# Gripping the loops of a bacterial phosphatidylethanolamine-binding protein

How does an antibody hold a surface made mostly of loops, where exposed backbone, charged groups and small hydrophobic patches lie side by side? Any polar group it buries gives up water and needs a new partner. That was the problem posed by this site on a bacterial phosphatidylethanolamine-binding protein. The structures and binding effects that follow, however plausible, were computed and never measured.

The target was: MTIKSPAFEQNQSIPVLYTCEGDDINPSLVFSDIPENTKSLALIMSDPDAPRGTFTHWLIWNISPELTEIEENEWPEGAEQGLNDGGSLGYMGPCPGQGIHHYHFTLYALSKKLDVNSNIKKEGLEREIETCLIEKAELMGLYRRQN

The starting antibody Fv was: VH: EVQLVQSGAEVKKPGASVKVSCKASGYTFTRFAMYWVRQAPGQGLEWIGEIVPVSGETNFNEKFKSRATLTVDTSTSTAYLELSSLRSEDTAVYYCARAGRPTYWGQGTLVTVSS VL: DIQMTQSPSSLSASVGDRVTITCKASQNVDFLLAWFQQKPGKAPKGLIYSISLLLSGVPSRFSGSGSGTDFTLTISSLQPEDFATYYCQQSFYTPFTFGQGTKVEIK

Computed backbone of the complex, before any changes:
């Protein structure tokens, strides 16, 4: 299983369009080689470089295993999105307070659909994922504020 | 455009309760947390708590946790603050605010608690 | 709870003056720092979010800067409509907390 973006390469800069300095929308993400027994996908975008530890930018689960791409600025039909650490549901783009931060998009293939509250925290969602995890994959992008 | 329109001023006696409404428009109500702030006369701003409309989940400043109730009606895009066991020091303007980037504020609701 | 300390608590200034207000957080609040303007009898109005990003319709004479624990609001050329009280707010830790305010008055 792999996760990639047509917008940026692994370990490269995330374009400004997808950050607080642009339109603050999710980039396109492409999934390949999803395990055949997968019943749902989940994705967590996180920044481990934040001062309180990991800052949660995006929690999304119950993504259809048939979905091969999340398009730019898309809420996939049937998927649930949780509260990011900025106080809204769904995607919150990179906005590091200082320096270069590492933004991890972790894709999880799960053996069942999840029944969890939309205000679940990253750690709680990870614990639920562990009970039914088939495979995971990661894409990492970088960002530093231009202003 | 984002708008938060609050209910009108209230006058209450000590020991009573008050319920302030906040009607939202111009955005998808269920996608943003709503929080409440108060400002006593001549004083600064004090955060009361927040509610996540899609789940009804709440988080409170410990100072208010025992007396404040936050609810929403998603069918009317309206948030509510109820504050019970009112005291004279609860006299303040109460604001709703939509969380996120950026924050938007309601016009405020004056609650006066006097005997 | 995170304490937000503004300096100064008040200032007097003339139209055209450059005004600088500072805000210090008791702990690092990352980028979750906002500035609000409040006129007497009115609700707070957003000026700046995420340290330095202006809200739509806010004049370019307003700017925000800083990082970590130390933040600054600058008004490059004060206008008559800018006489108000200014608050910083952090939303990185709950409860969300505000600075005590800085009152900008006519000299």
């Amino acid at each position: 299983m792999t996760i990639k973006s047509p917008a940026f390469e692994q370990n490269q800069s995330i374009p400004v369009l997808y950050t607080c300095e642009g339109d603050d929308i999710n980039p396109s993400l492409v999934f390949s080689d999803i395990p055949e027994n997968t019943k749902s996908l989940a994705l967590i975008m996180s920044d481990p470089d934040a001062p309180r530890g990991t800052f949660t930018h995006w929690l999304i689960w119950n993504i259809s295993p048939e979905l091969t791409e999340i398009e730019e600025n898309e809420w996939p039909e049937g998927a649930e999105q949780g509260l990011n650490d900025g106080g809204s549901l769904g995607y919150m783009g990179p906005c590091p307070g200082q320096g270069i931060h590492h933004y991890h998009f972790t894709l999880y293939a799960l053996s069942k659909k999840l029944d969890v509250n939309s205000n679940i925290k990253k750690e709680g969602l990870e614990r639920e994922i562990e009970t039914c995890l088939i495979e995971k994959a990661e894409l990492m992008g970088l960002y530093r504020r231009q202003n | 455009e984002v708008q938060l329109v609050q209910s009108g001023a209230e006058v209450k006696k000590p020991g009573a309760s008050v319920k302030v409404s906040c009607k939202a428009s111009g955005y998808t109500f269920t996608r943003f947390a709503m929080y409440w702030v108060r400002q006593a006369p001549g004083q600064g701003l004090e955060w009361i708590g927040e509610i996540v409309p899609v789940s009804g989940e709440t988080n409170f400043n410990e100072k208010f946790k025992s007396r404040a109730t936050l609810t929403v009606d998603t069918s009317t895009s309206t948030a509510y603050l109820e504050l019970s066991s009112l005291r004279s020091e609860d006299t303040a303007v109460y604001y709703c605010a939509r969380a996120g980037r950026p924050t938007y504020w309601g016009q405020g609701t004056l609650v006066t608690v006097s005997s | 709870d995170i304490q937000m300390t503004q300096s100064p608590s008040s200032l007097s200034a003339s139209v055209g003056d450059r005004v600088t207000i500072t805000c210090k957080a008791s702990q690092n609040v990352d980028f979750l720092l906002a500035w609000f303007q409040q006129k007497p009898g009115k609700a707070p109005k957003g000026l700046i979010y995420s340290i330095s990003l202006l809200l739509s319709g806010v004049p370019s004479r307003f700017s925000g800067s800083g990082s970590g624990t130390d933040f600054t609001l600058t008004i490059s050329s004060l206008q008559p409509e800018d006489f108000a009280t200014y608050y910083c707010q952090q939303s990185f830790y709950t409860p969300f907390t505000f600075g005590q305010g800085t009152k900008v008055e006519i000299k």

Numbering ran sequentially along each chain, with binder residues marked heavy or light. Initially, the heavy chain lay mainly along target L83 to G93, while the light chain covered target P51, R52 and F55 and reached R145.

## 1. Heavy V54Y and S55N, light I51Y

Once heavy V54Y, heavy S55N and light I51Y were made, the predicted interaction was severely undermined. In CDR-H2, heavy V54 had rested against target L89, while the other two positions only grazed the surface. This candidate could not be placed reliably, so added bulk was only a possible explanation.

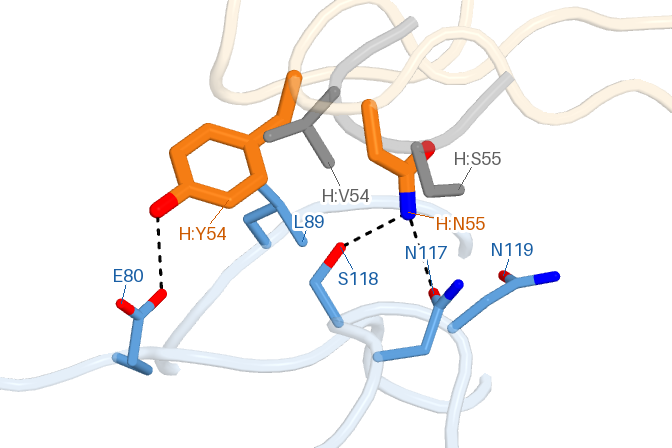
Heavy V54Y and S55N near target L89 and N117 to N119, with old side chains gray, new ones orange and target residues blue. Here and below, any dashes link polar atoms that lie close in one sampled model; the description keeps to bonds found in a majority of the models.

## 2. Heavy F32E, light F92L

The predicted effect of heavy F32E with light F92L was favorable. In CDR-H1, glutamate exchanged packing against target S88 for a hydrogen bond. In CDR-L3, leucine kept target R52 and F55 but released P51. Heavy R101 also lost its hydrogen bond to target G93. Neither replacement could be credited alone, and both were carried forward.

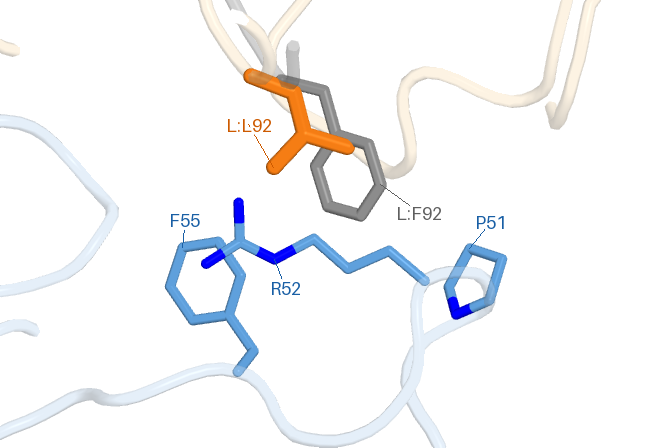
Light F92L beside target P51, R52 and F55.

## 3. Heavy E32P

The heavy E32P variant lost predicted affinity against the best design so far. Proline only brushed target G87 and S88, and its side chain could not replace glutamate's hydrogen bond. Its ring may also have constrained the loop unhelpfully.

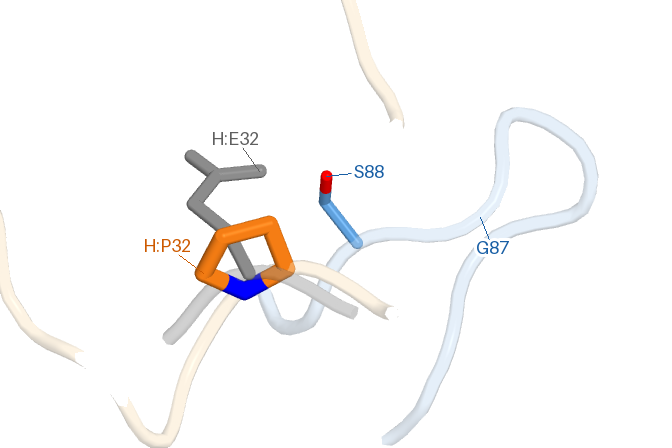
Heavy E32P beside target G87 and S88.

## 4. Heavy R31P and S55D

With heavy R31P and S55D, modelled binding dropped sharply. Heavy R31 had leaned on target W75 and formed a backbone hydrogen bond with target L89. Now the antibody sat differently, with heavy P31 against target N11, M140 and L142. Proline's lack of an amide hydrogen might have contributed, but so might the new charge.

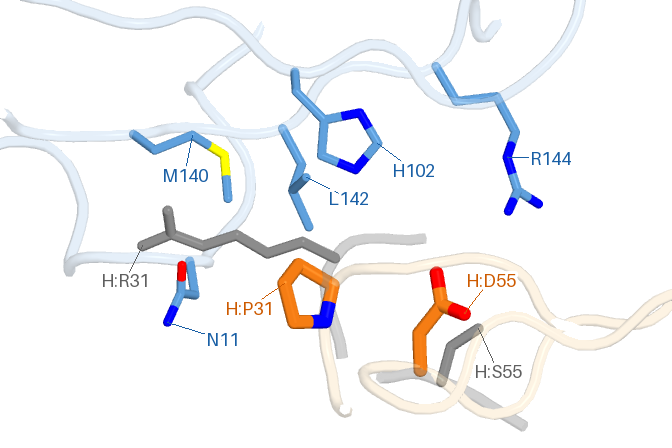
Heavy R31P and S55D near target N11, H102, M140, L142 and R144, with the old binder laid onto the new pose.

## 5. Light D30S

The sequence containing light D30S was predicted to bind far more loosely. This CDR-L1 aspartate had sat against target P51, which serine scarcely reached. That small change in contact did not fully explain so large a loss.

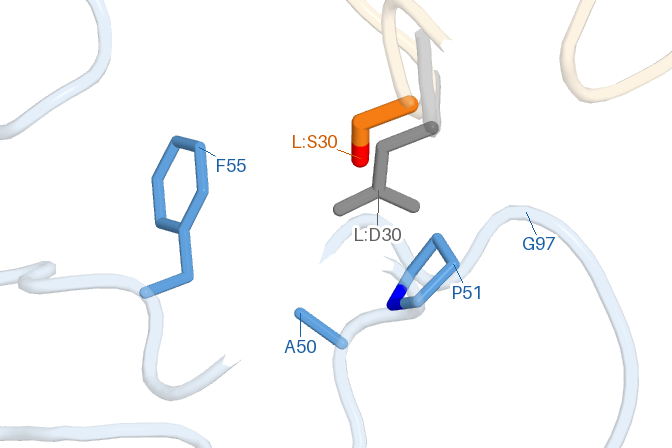
Light D30S among target A50, P51, F55 and G97.

## 6. Heavy T30L and R101F, light L53F

Once heavy T30L, heavy R101F and light L53F were introduced, the computed interaction was greatly weakened, and no trustworthy arrangement emerged. Heavy R101, in CDR-H3, had formed a salt bridge with target D24, which phenylalanine could not supply. That was one suspect, although light L53 had also contacted target C20.

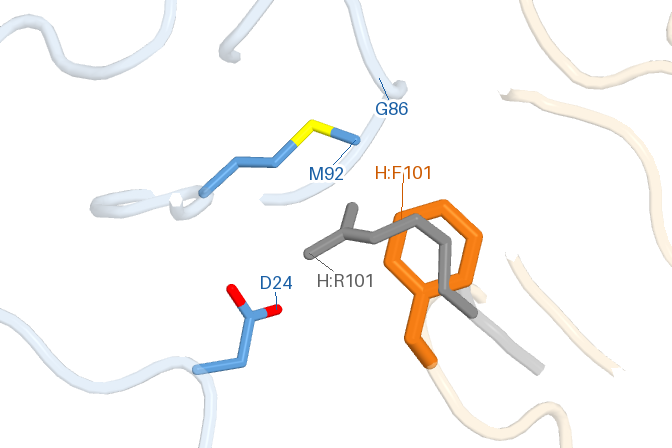
Heavy R101F with target D24, G86 and M92.

## 7. Heavy A99R

For heavy A99R, the predicted effect on binding was strongly favorable. Alanine in CDR-H3 had hardly reached target G87. Arginine lay against it and hydrogen-bonded to the backbone of target D85 and G86. Glycine-rich loops leave their carbonyls accessible, which probably suited a long side chain tipped with donors. This candidate became the best design so far.

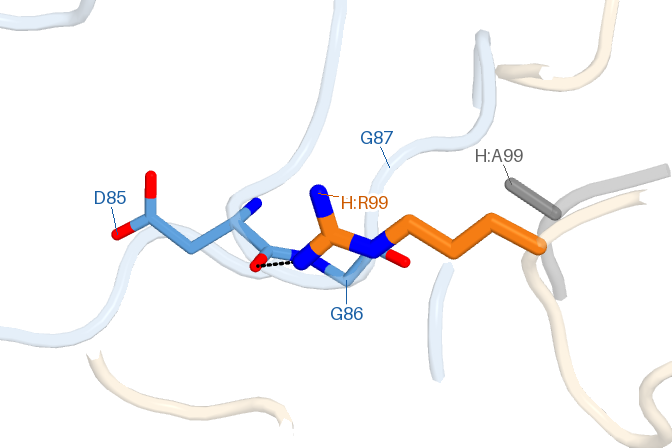
Heavy A99R beside target D85, G86 and G87.

## 8. Heavy R101I

The heavy R101I variant lost a great deal of predicted affinity and had no dependable placement. Arginine had paired with target D24 while resting on target M92. Isoleucine offered hydrophobic surface without the charge or reach, as phenylalanine had, suggesting that packing alone was insufficient here.

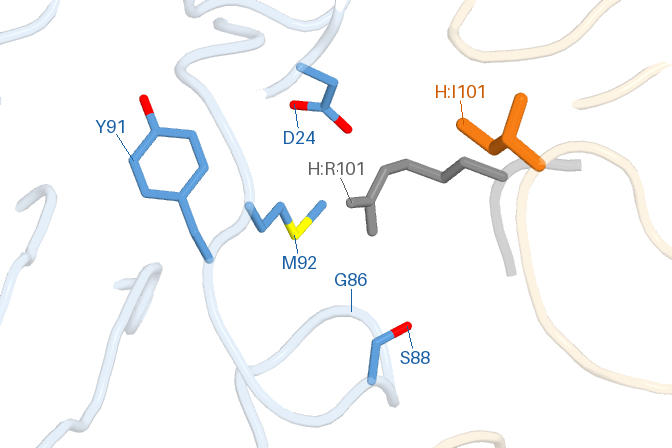
Heavy R101I, laid onto the earlier design's pose, near target D24, Y91 and M92.

## 9. Light D30E

When light D30E was tried, modelled binding fell. In the best design so far, aspartate touched target P51 and hydrogen-bonded to the backbone of target G97. Glutamate contacted target A50 and P51 but missed that bond. Since the charge was unchanged, length appeared to matter.

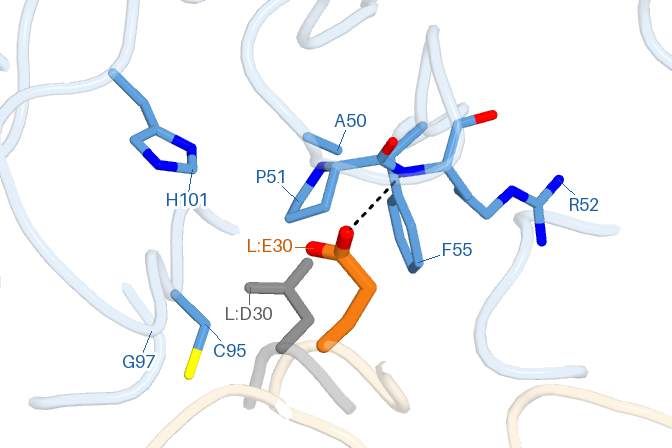
Light D30E among target A50, P51 and G97.

## 10. Heavy T30M

The sequence containing heavy T30M was predicted to bind about as tightly as before. Both side chains merely skimmed target L89 from the edge of CDR-H1. Contacts gained elsewhere with target N119 and Q98 brought no clear benefit, and threonine stayed.

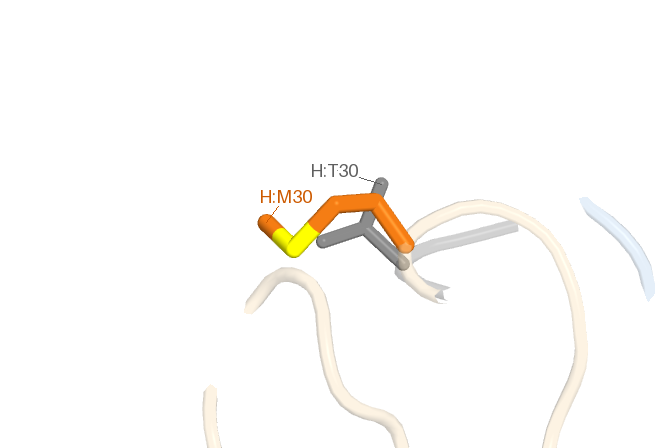
Heavy T30M, with no target residue close enough to draw.

## 11. Heavy P102K

Once heavy P102K was made, the predicted interaction was strengthened. Neither residue kept steady contact with the target, but neighboring heavy R101 regained its packing against target C20 and its hydrogen bond to the backbone of target G93. Removing proline may have let CDR-H3 settle more closely. The lysine was kept.

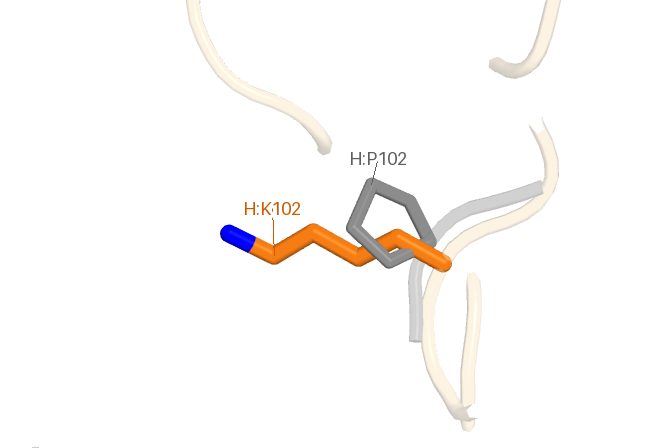
Heavy P102K, with no target residue within drawing range.

## 12. Heavy R99A, light F31Y

The computed effect of heavy R99A with light F31Y was strongly unfavorable. Alanine surrendered the backbone hydrogen bonds to target D85 and G86, whereas tyrosine kept phenylalanine's contacts with target F55, M92 and C95. Given candidate 7, losing arginine was the likelier cause, though tyrosine could not be cleared.

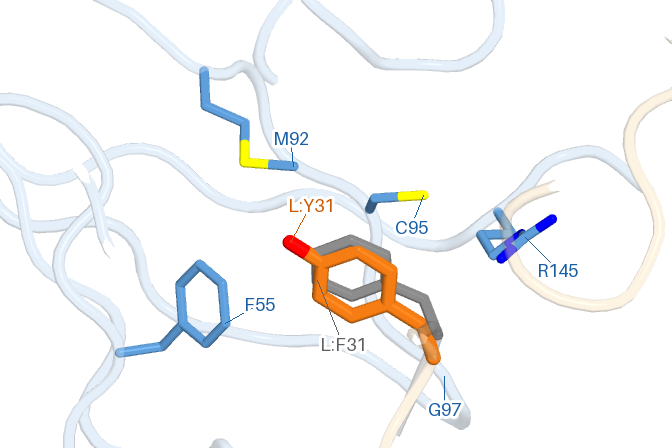
Light F31Y against target F55, M92 and C95.

## 13. Light F31Y, L32W and I51L

The variant with light F31Y, L32W and I51L lost much of its predicted affinity. Tyrosine retained only target C95, while tryptophan spread over target F55, G86 and M92. Light position 51 remained peripheral. The larger ring may have displaced its CDR-L1 neighbor, but the replacements were not tested separately.

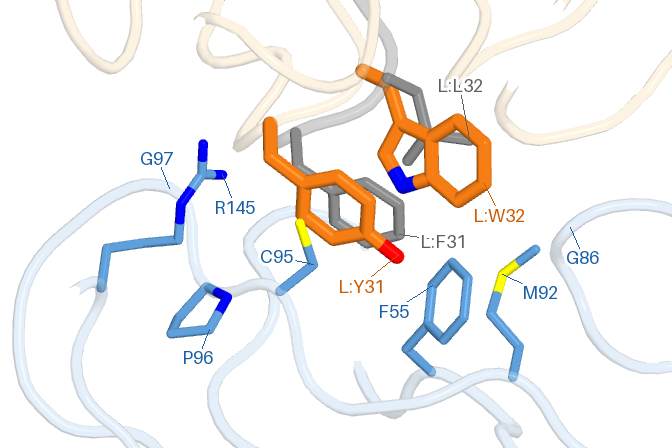
Light F31Y and L32W among target F55, G86, M92 and C95.

## 14. Light Y93G

With light Y93G, modelled binding held roughly steady. Tyrosine's packing against target R52 vanished, as did the hydrogen bond from the backbone of light L92 to that arginine. Apparently these CDR-L3 contacts contributed little overall. The replacement was not adopted.

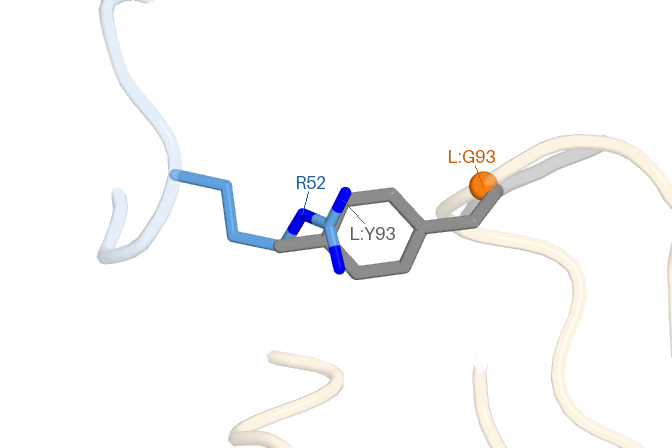
Light Y93G beside target R52.

## 15. Light D30R and S50A

The sequence containing light D30R and S50A was expected to bind much more loosely. Arginine bonded to the target backbone at G53 instead of G97, and light L92 lost its hold on target R52 and F55. Alanine preserved the backbone hydrogen bond to target R145, so the contacts pointed tentatively to the long arginine.

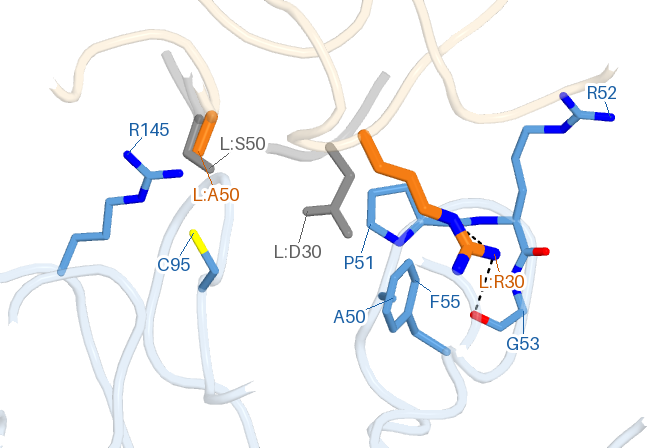
Light D30R and S50A near target P51, G53, F55 and R145.

## 16. Heavy E32F and S55G, light L55F

Once heavy E32F, heavy S55G and light L55F were made, the predicted interaction grew stronger. The restored heavy F32 lay against target S88, heavy G55 eased away from target N119, and light F55 made no lasting target contact. Heavy E57 lost its hydrogen bond to target N119, but heavy G100 gained a backbone pairing with target G86. All three replacements went forward, their separate contributions unknown.

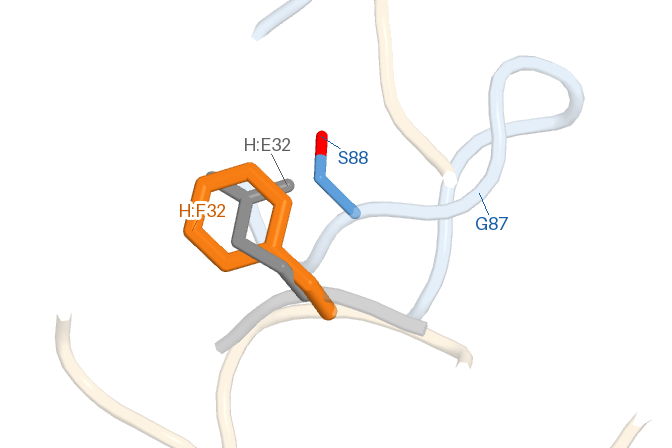
Heavy E32F beside target G87 and S88.

## 17. Light D30I

For light D30I, the predicted effect on binding was unfavorable. Isoleucine kept contact with target P51 and removed a negative charge close to target D47. However, the hydrogen bond to target G97 disappeared, as did that from heavy R99 to target G86. Those losses seemingly outweighed any relief from repulsion and the new contacts elsewhere.

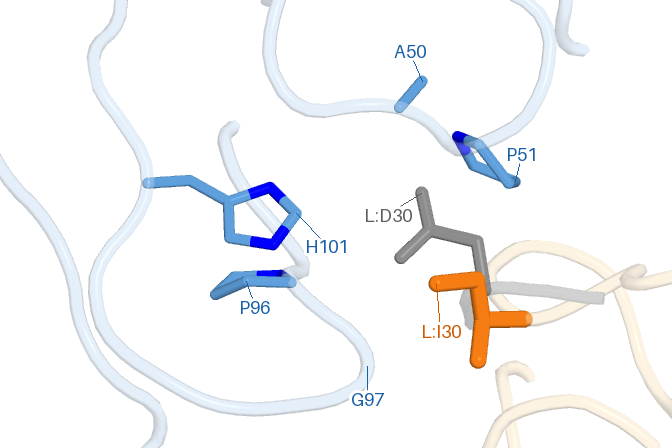
Light D30I among target A50, P51, P96 and G97.

## What the target asked of a binder

Candidate 16 was the best overall, with far better predicted binding than the start. It carried heavy S55G, A99R and P102K, together with light L55F and F92L.

Its sequence was: VH: EVQLVQSGAEVKKPGASVKVSCKASGYTFTRFAMYWVRQAPGQGLEWIGEIVPVGGETNFNEKFKSRATLTVDTSTSTAYLELSSLRSEDTAVYYCARRGRKTYWGQGTLVTVSS VL: DIQMTQSPSSLSASVGDRVTITCKASQNVDFLLAWFQQKPGKAPKGLIYSISLLFSGVPSRFSGSGSGTDFTLTISSLQPEDFATYYCQQSLYTPFTFGQGTKVEIK

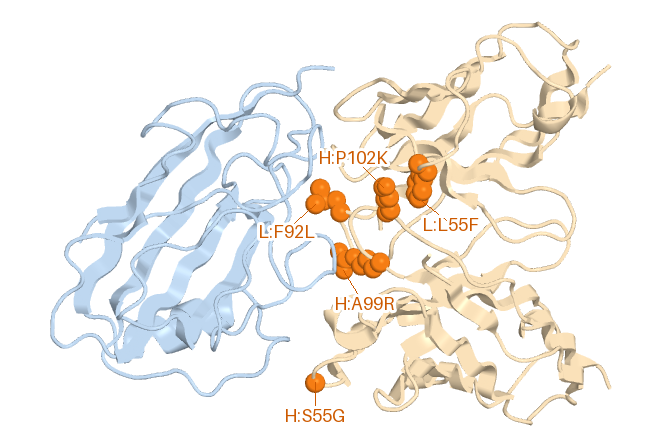
The whole final complex, with the target pale blue, the binder pale orange and side chains that differ from the start as orange spheres.

The predictions favored arginines in CDR-H3: heavy R99 to donate hydrogen bonds to the backbone of target D85 and G86, and heavy R101 to pair with target D24 while lying across M92. Beside them, lysine served better than proline at heavy 102. The best design also retained the backbone pairing of heavy R31 and A33 with target L89 and G87.

On the light chain, the predictions favored aspartate at position 30, fitted between target P51 and G97, over serine, glutamate or isoleucine. The hydrophobic side chains of light F31, L32 and L92 covered target F55, while light 93 and heavy 30 tolerated the changes tried.

The modelling argued against a hydrophobic replacement at heavy 101 and proline at heavy 32. Less certainly, because they came with other replacements, it discouraged proline at heavy 31, arginine at light 30 and larger rings at light 31 and 32. Overall, it favored polar side chains of matching reach, set around a compact hydrophobic patch.